# Mutating a minibinder against a DUF1659 protein

Our target was a DUF1659 domain-containing protein from Carnobacteriaceae, possibly a single domain of it. The binding site spanned one face of a helix, the neighbouring strands and their adjoining loops.

The target sequence: MQKEWTKGAIEVHFEDAANEKTLKRSYSNTINSVTDEQVEGFSAALESLTSLPYVQSVMVEEYTYTR

The starting binder, 78 residues long: SKKEKKEISKLFEETIKLLKELAEVIGEEKVLDIGGKYIMPIFEYFFEEKHEETIKELKKAIKELKEMLKEARKKASQ

Structure prediction before any mutation:
Amino acid sequence: MQKEWTKGAIEVHFEDAANEKTLKRSYSNTINSVTDEQVEGFSAALESLTSLPYVQSVMVEEYTYTR
Amino acid sequence: SKKEKKEISKLFEETIKLLKELAEVIGEEKVLDIGGKYIMPIFEYFFEEKHEETIKELKKAIKELKEMLKEARKKASQ
């Protein structure tokens, strides 16, 4: 089987207490070498744009296996 | 280079400032979506050490954000 990275996204979560839920936003990346520092910096930049409390970030990566 | 990194820092601060100003007019949630779409490719270039591309992307973002802010303020005053 051949393994290929096909896409990724950083999913950033904020607390939306007014609606009793987590606000989740997904931002697609085009490179598969996203580092921990990049996730931290990206999350901090978004956090600075809102008054909602930051909860966590999730690095989502998809790999496709083909014969 | 050090000069490119200093310019990038300055342009990024301006980009964040414009996003915050836009949030005051159109709301934080819309600006989370807009901001993330602009910041992602900037960071991809920057962390790949493609500083010329990073600067170009920042200048594009600043120009487009200034236009959005101008239009948003015009609409809010109607």

All structures and binding effects here were computed, not measured.

The binder's second helix did most of the work. At one end, E28 hydrogen-bonded to target T50 and S51, while E29 and D33 formed salt bridges with target R25. Binder L32, I39, M40 and F43 made a hydrophobic middle, and E44, F47 and E48 covered the region around target I31 and Q38. Each mutant was built on the running best, initially this design.

## F12M, V31L, E44L and F47W

Predicted binding after these mutations was greatly reduced. Binder E44 had hydrogen-bonded to target T30; leucine stayed against that loop, but its side chain could not make those bonds. W47 traded target E37 for I31, M12 left the interface, and L31 leaned further onto target L49. The lost polar bonds plausibly contributed.

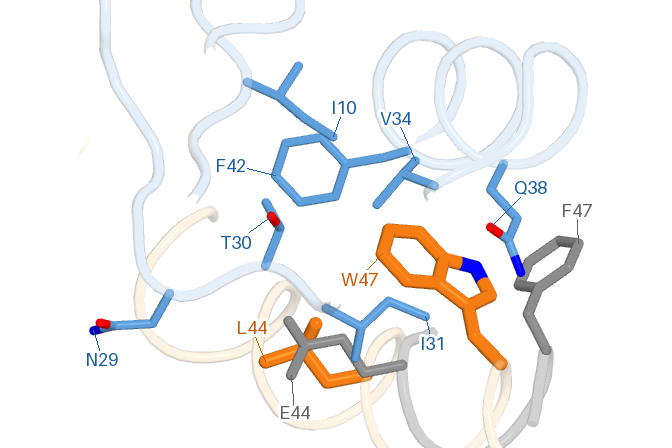
E44L and F47W near target T30, I31 and Q38, with old side chains gray, new ones orange and target residues blue. In every panel, a dashed line is a polar contact in that particular model; the text goes by what most predictions agree on, which may be fewer bonds.

## I39V, F47H and E48W

If tested, this mutant was expected to come out far behind the running best. The shorter V39 kept target F42 but lost A45. H47 shifted from target E37 to I31, and W48, for all its bulk, met only target I31, as glutamate had. Thinner hydrophobic cover at 39 and 47 may have been the cost.

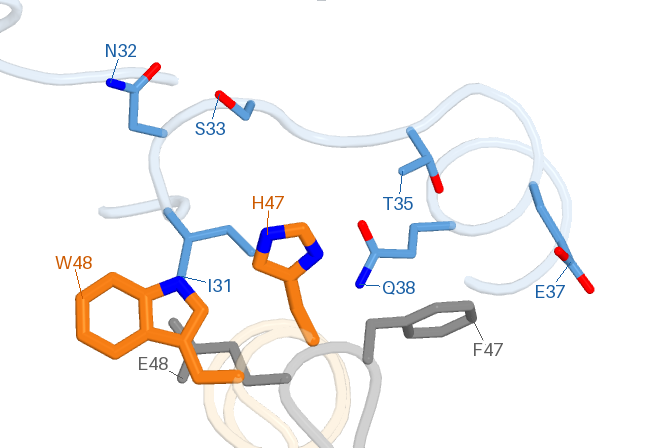
F47H and E48W near target I31, E37 and Q38.

## M40L, E44N and E48Q

Modelled affinity stood above that of the running best. L40 gave up target I10 and N29, gained T30, and kept Y27, S28 and F42. N44 exchanged glutamate's hydrogen bonds to target T30 for bonds to the N29 backbone and Q38, while Q48 stayed against target I31. A compact hydrophobe and neutral amides may have suited this loop better, though their effects could not be separated. All three mutations were carried forward.

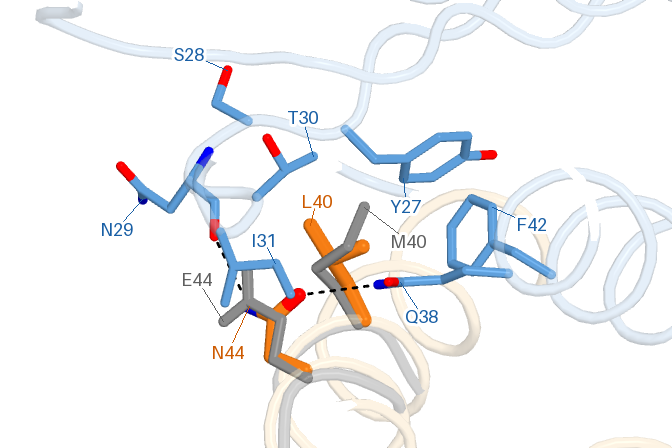
M40L and E44N among target Y27, N29, T30, Q38 and F42.

## F12M, L19F, G36N and K37E

Computed binding fell sharply. N36 gained a hydrogen bond to the backbone of target S28, and F19 kept target L49, but binder M12 and E37 had no steady partners. Meanwhile, binder L32 lost target L46 and T50. A side chain in place of glycine may have nudged the helix out of its seat.

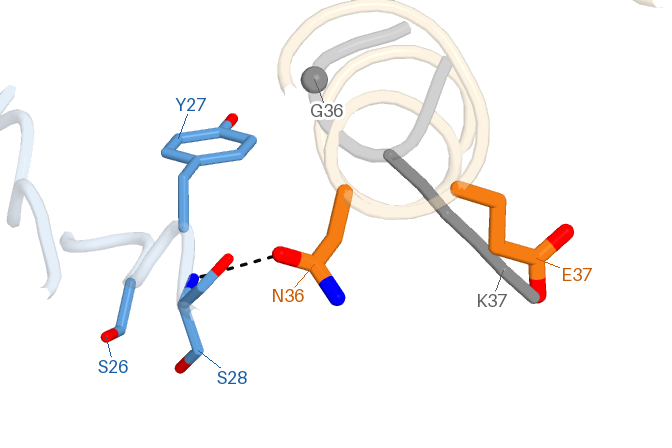
G36N and K37E beside target S26, Y27 and S28, with the old binder laid onto the new pose.

## K20M, A23G, L40Y and F47G

The prediction put this mutant far behind the running best. Y40 added target I10 and N29, but G47 gave up the ring that had rested on target E37 and Q38. M20 loosened from target S48, and G23 lost a light touch on target L49. The new glycines may also have destabilized their helices.

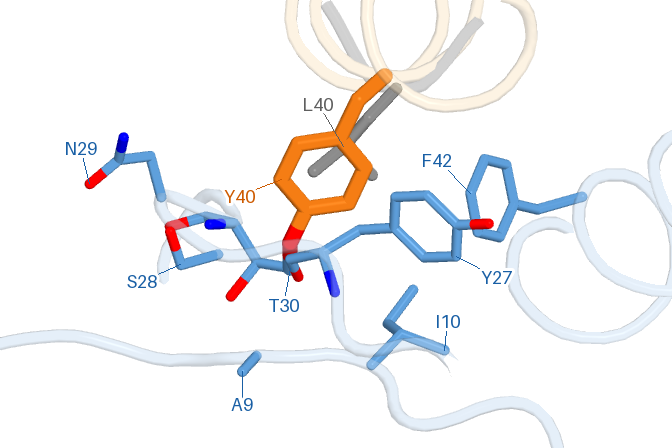
L40Y among target I10, Y27, N29 and F42.

## E29D, G36H and L40P

Expected affinity stood far below that of the running best, and the binder could not be placed reliably. Beforehand, E29 had paired with target R25, while G36 and L40 had faced target Y27 and F42. With no new contacts to read, we could only suspect that proline disrupted the helix and histidine crowded the interface.

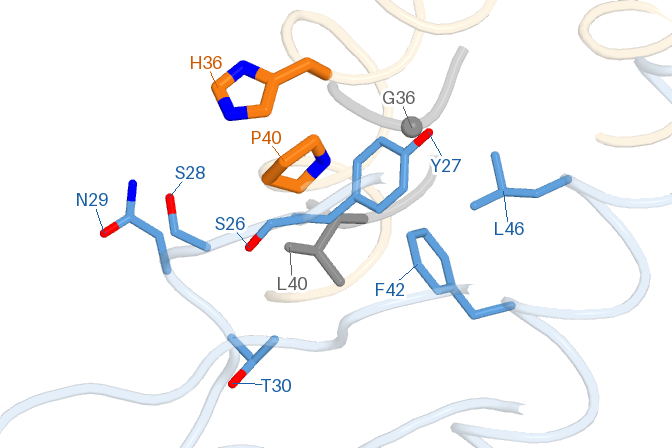
L40P and G36H with target Y27, T30, F42 and L46.

## I16V, L19M, G36A and F47Y

Binding was predicted to drop steeply. V16 lost a glancing contact with target A45, M19 kept target L49, and Y47 held target Q38 but lost E37. A36 pressed on target Y27, and binder L32 lost its backbone hydrogen bond to that same residue. Perhaps even a methyl group was too much at 36.

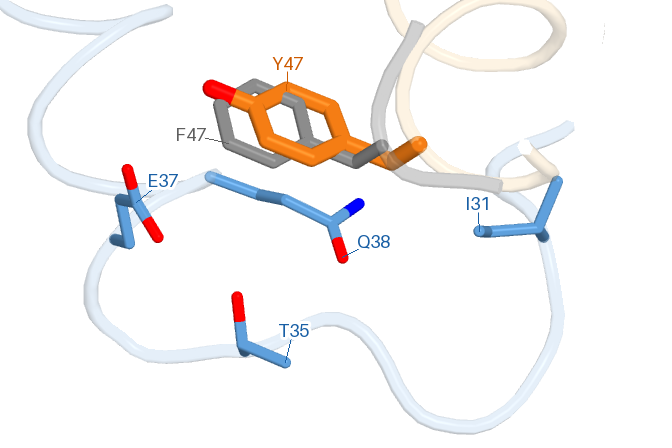
F47Y beside target E37 and Q38.

## L19F, L32F, K37L and F47Y

In a test, this mutant would be expected to trail the running best badly. F32 kept leucine's partners and added target L23 and R25, while F19 and L37 changed little. However, binder E29 lost its salt bridge, E28 its hydrogen bond to target T50, and Y47 its contact with target E37. The ring at 32 may have disturbed its polar neighbours.

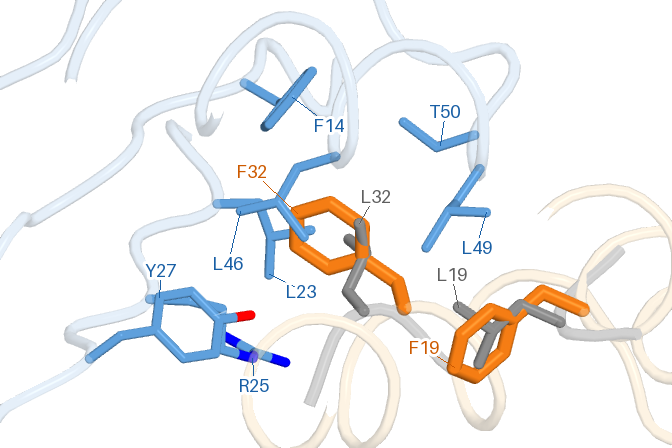
L32F and L19F among target F14, R25, L49 and T50.

## I16Y, V31L, K37Y and N44T

Computed affinity lay far below that of the running best. Y16 hydrogen-bonded to the backbone of target S48, L31 settled against target L49, and Y37 against target Y27. But T44 kept only target I31, losing asparagine's hydrogen bonds. Extra contacts around the edge apparently could not make up for that loosened loop.

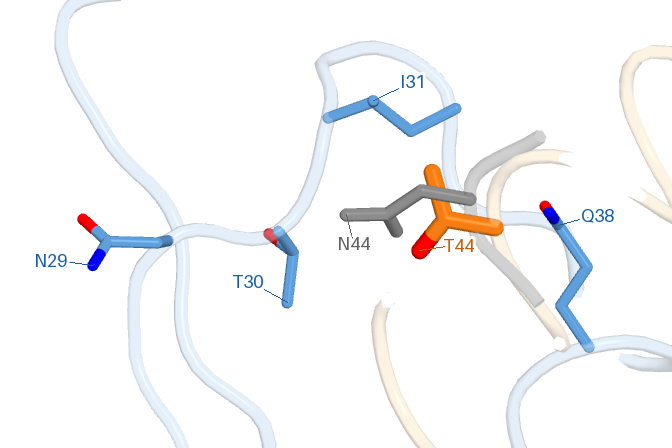
N44T beside target N29, T30, I31 and Q38.

## L19Y, V31A and L32V

Modelled binding was much weaker. Y19 still met target L49, A31 no longer did, and the shorter V32 lost target L46. Binder E29 also came close to the like-charged target D16. An underfilled hydrophobic patch around position 32 was one plausible cause.

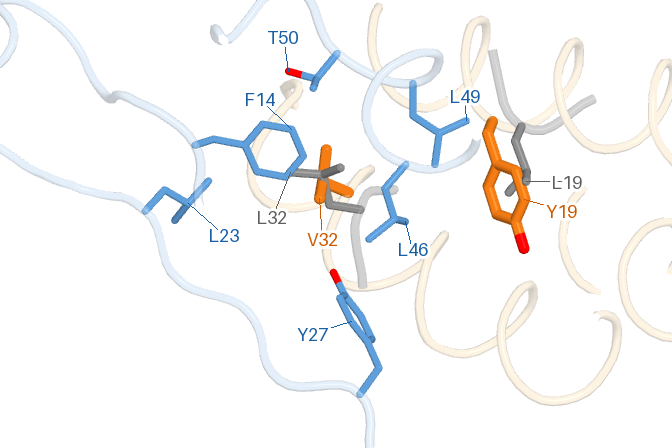
L32V and L19Y among target F14, L46, L49 and T50.

## L32F, F43L and F47I

This combination was predicted to finish far behind the running best. F32 again reached target L23 and R25, this time losing T50. L43 kept target F42 but lost Q38 and G41, and I47 swapped target E37 for I31. Glycine leaves a shallow hollow on a helix, and a flat ring probably covered target G41 better than leucine could.

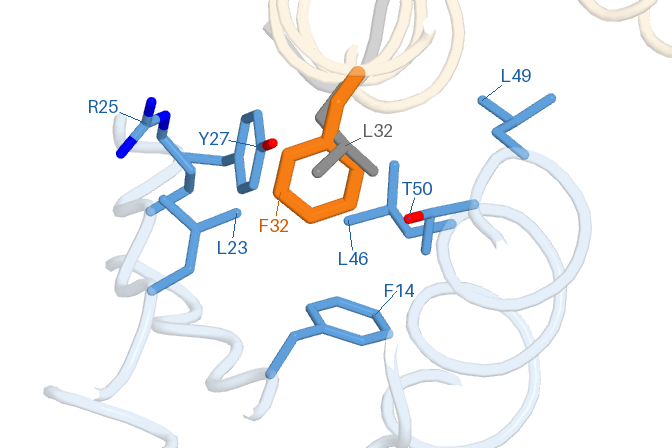
L32F among target F14, L23, R25 and L46.

## A23L, F43L and F47Y

Predicted affinity stood far below that of the running best. Binder L23 only grazed target L49, as alanine had, and Y47 kept phenylalanine's partners. L43 again lost target Q38 and G41, and binder N44 slipped off target T30. That strengthened the case for a ring at 43, without isolating it.

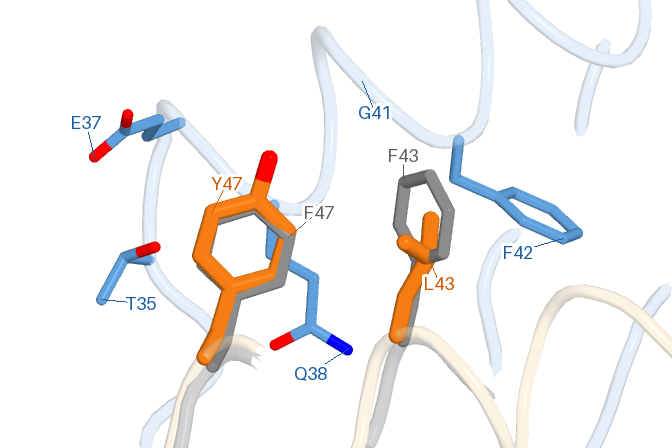
F43L and F47Y against target E37, Q38, G41 and F42.

## F12E, I16H and Q48I

Computed binding was greatly reduced. H16 gained a hydrogen bond to target S48, E12 lost a faint contact with target A45, and I48 drew back from target I31. These modest contact changes did not explain so large a drop.

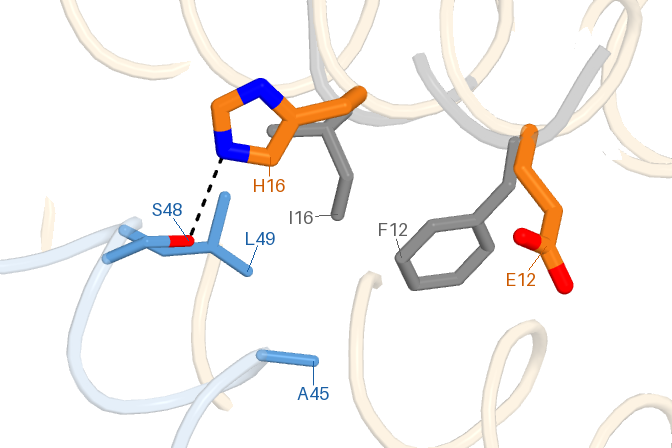
I16H and F12E near target A45, S48 and L49.

## E28A, G35F and F43L

If tested, this mutant was expected to fall far short of the running best. A28 lost glutamate's hydrogen bonds to target T50 and S51, and L43 again held only target F42. F35 spread over target F42, A45, L46 and L49, but binder L32 lost target F14 and T50, and I39 lost target F42. The new ring may have wedged the surfaces apart.

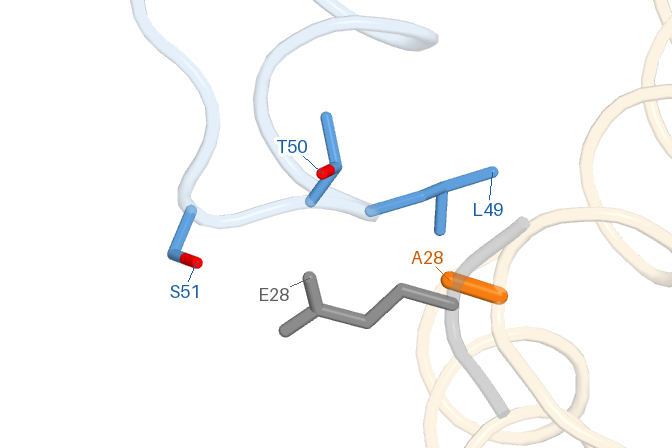
E28A beside target L49, T50 and S51.

## E4L, V31A, L40I and L58I

Modelled affinity rose above that of the running best. I40 kept target Y27, T30 and F42 while releasing S28, and A31 brushed target L49 as valine had. L4 and I58, on the first and third helices, had no steady target partner, and binder I39 lost target A45. The contacts did not explain the gain, which may have arisen within the binder's own fold. All four mutations were carried forward.

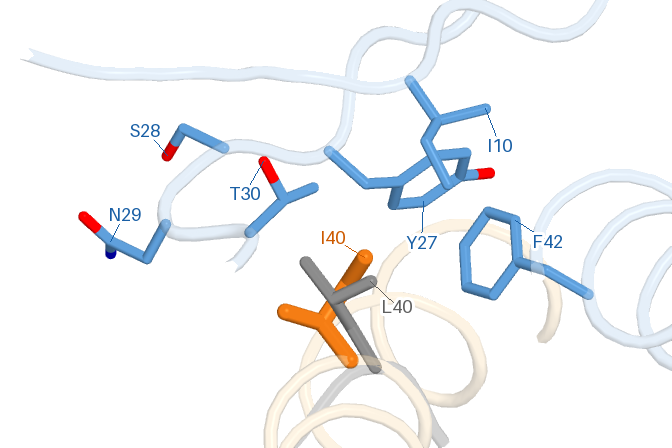
L40I among target Y27, S28, T30 and F42.

## F12L, A23Q, I40V and F43M

Predicted binding weakened greatly. L12 lost target A45, V40 lost target Y27, and M43 lost target G41, while Q23 merely skimmed target L49. Binder F47 also let go of target E37. Several small retreats from the surface probably added up.

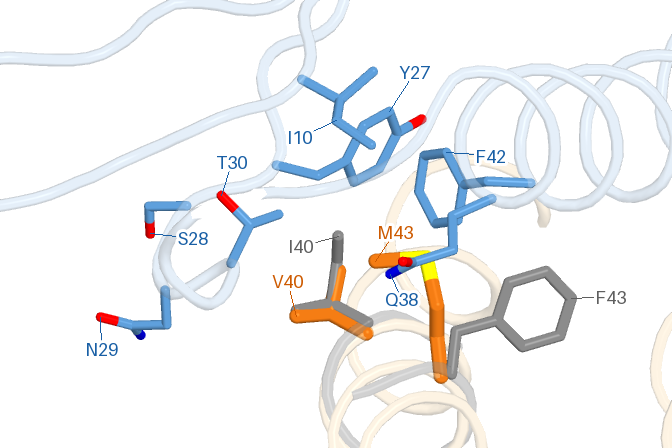
I40V and F43M near target Y27, T30, Q38 and F42.

## E28L, E29D and L32A

The calculation left this mutant far behind the running best. L28 lay against target L49 and T50 without glutamate's hydrogen bonds. D29 kept a salt bridge to target R25, though binder D33 lost its own. A32 retained the backbone bond to target Y27 but lost F14, L46 and T50. This end of the helix seemed to have lost both polar and hydrophobic support.

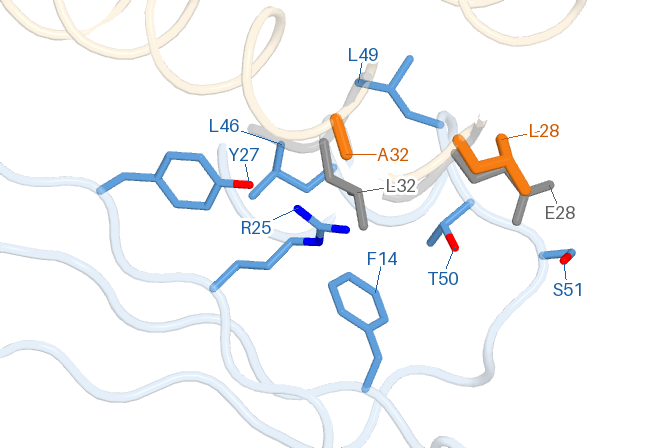
L32A and E28L among target F14, L46, T50 and S51.

## E28Y, D33W, G36W and F47Y

Expected affinity sat far below that of the running best, and no trustworthy complex emerged. The mutations removed the carboxylates that had bonded to target T50, S51 and R25. They also put tryptophan where glycine had sat close to target Y27, F42 and L46, probably with too little room.

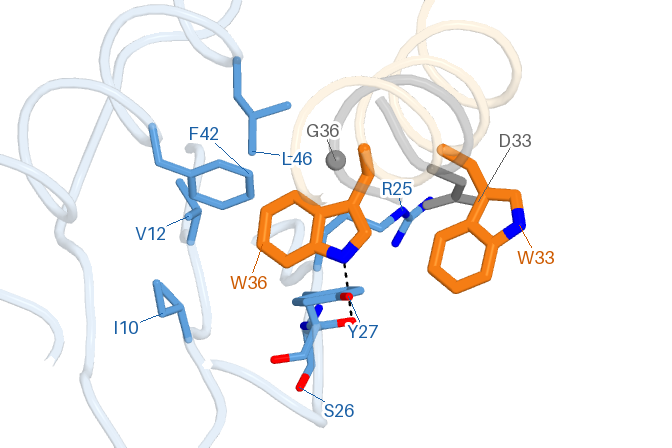
G36W and D33W with target R25, Y27, F42 and L46.

## L19K, E29Q and L32V

Computed binding was severely reduced, and the binder's position was uncertain. K19 put a charge where leucine had met target L49, Q29 removed a charge that had paired with target R25, and V32 shortened the side chain facing target F14 and L46. Any of these could have contributed.

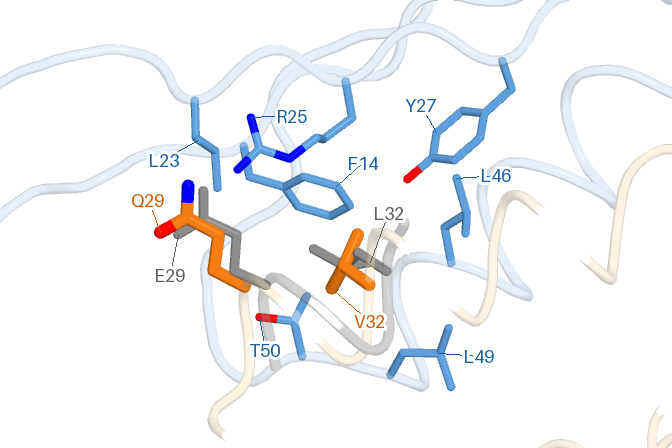
L32V and E29Q with target F14, R25, L46 and T50.

## The overall best: E4L, V31A, M40I, E44N, E48Q and L58I

With these mutations, the binder was predicted to bind far better than the starting design, and its interface was modelled with confidence.

Its sequence: SKKLKKEISKLFEETIKLLKELAEVIGEEKALDIGGKYIIPIFNYFFQEKHEETIKEIKKAIKELKEMLKEARKKASQ

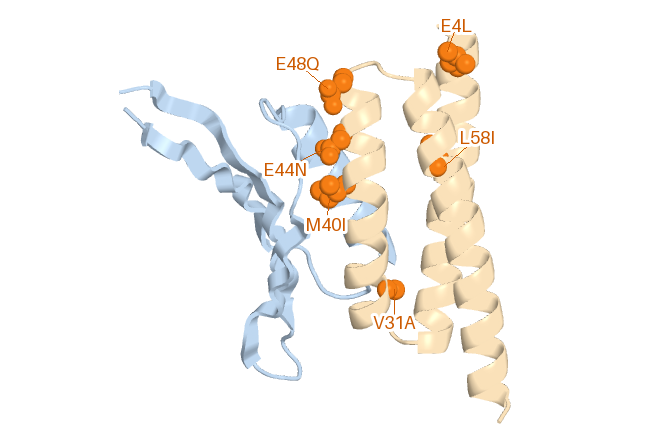
The whole final complex, with the target pale blue, the binder pale orange and side chains that differ from the start as orange spheres.

So what did this target want? The predictions favored a helix with a closely fitted hydrophobic stripe: L32 against target F14, L46 and T50, I39 against target F42, and isoleucine or leucine at 40 against target Y27, T30 and F42. Phenylalanines at 43 and 47 covered the target's helix, with F12, L19 and K20 supporting from the binder's first helix.

They also favored polar anchors at both ends. At one, the acidic E28 bonded to target T50 and S51, and E29 and D33 paired with target R25. At the other, the neutral amides N44 and Q48 met the target's loop from N29 to I31.

The predictions disfavored mutants that enlarged G35 or G36, resized L32, replaced the phenylalanines or stripped those anchors, although every such mutation came with others. Added bulk often made new contacts, but predicted binding was best when the established hydrophobic fit and both polar ends held together.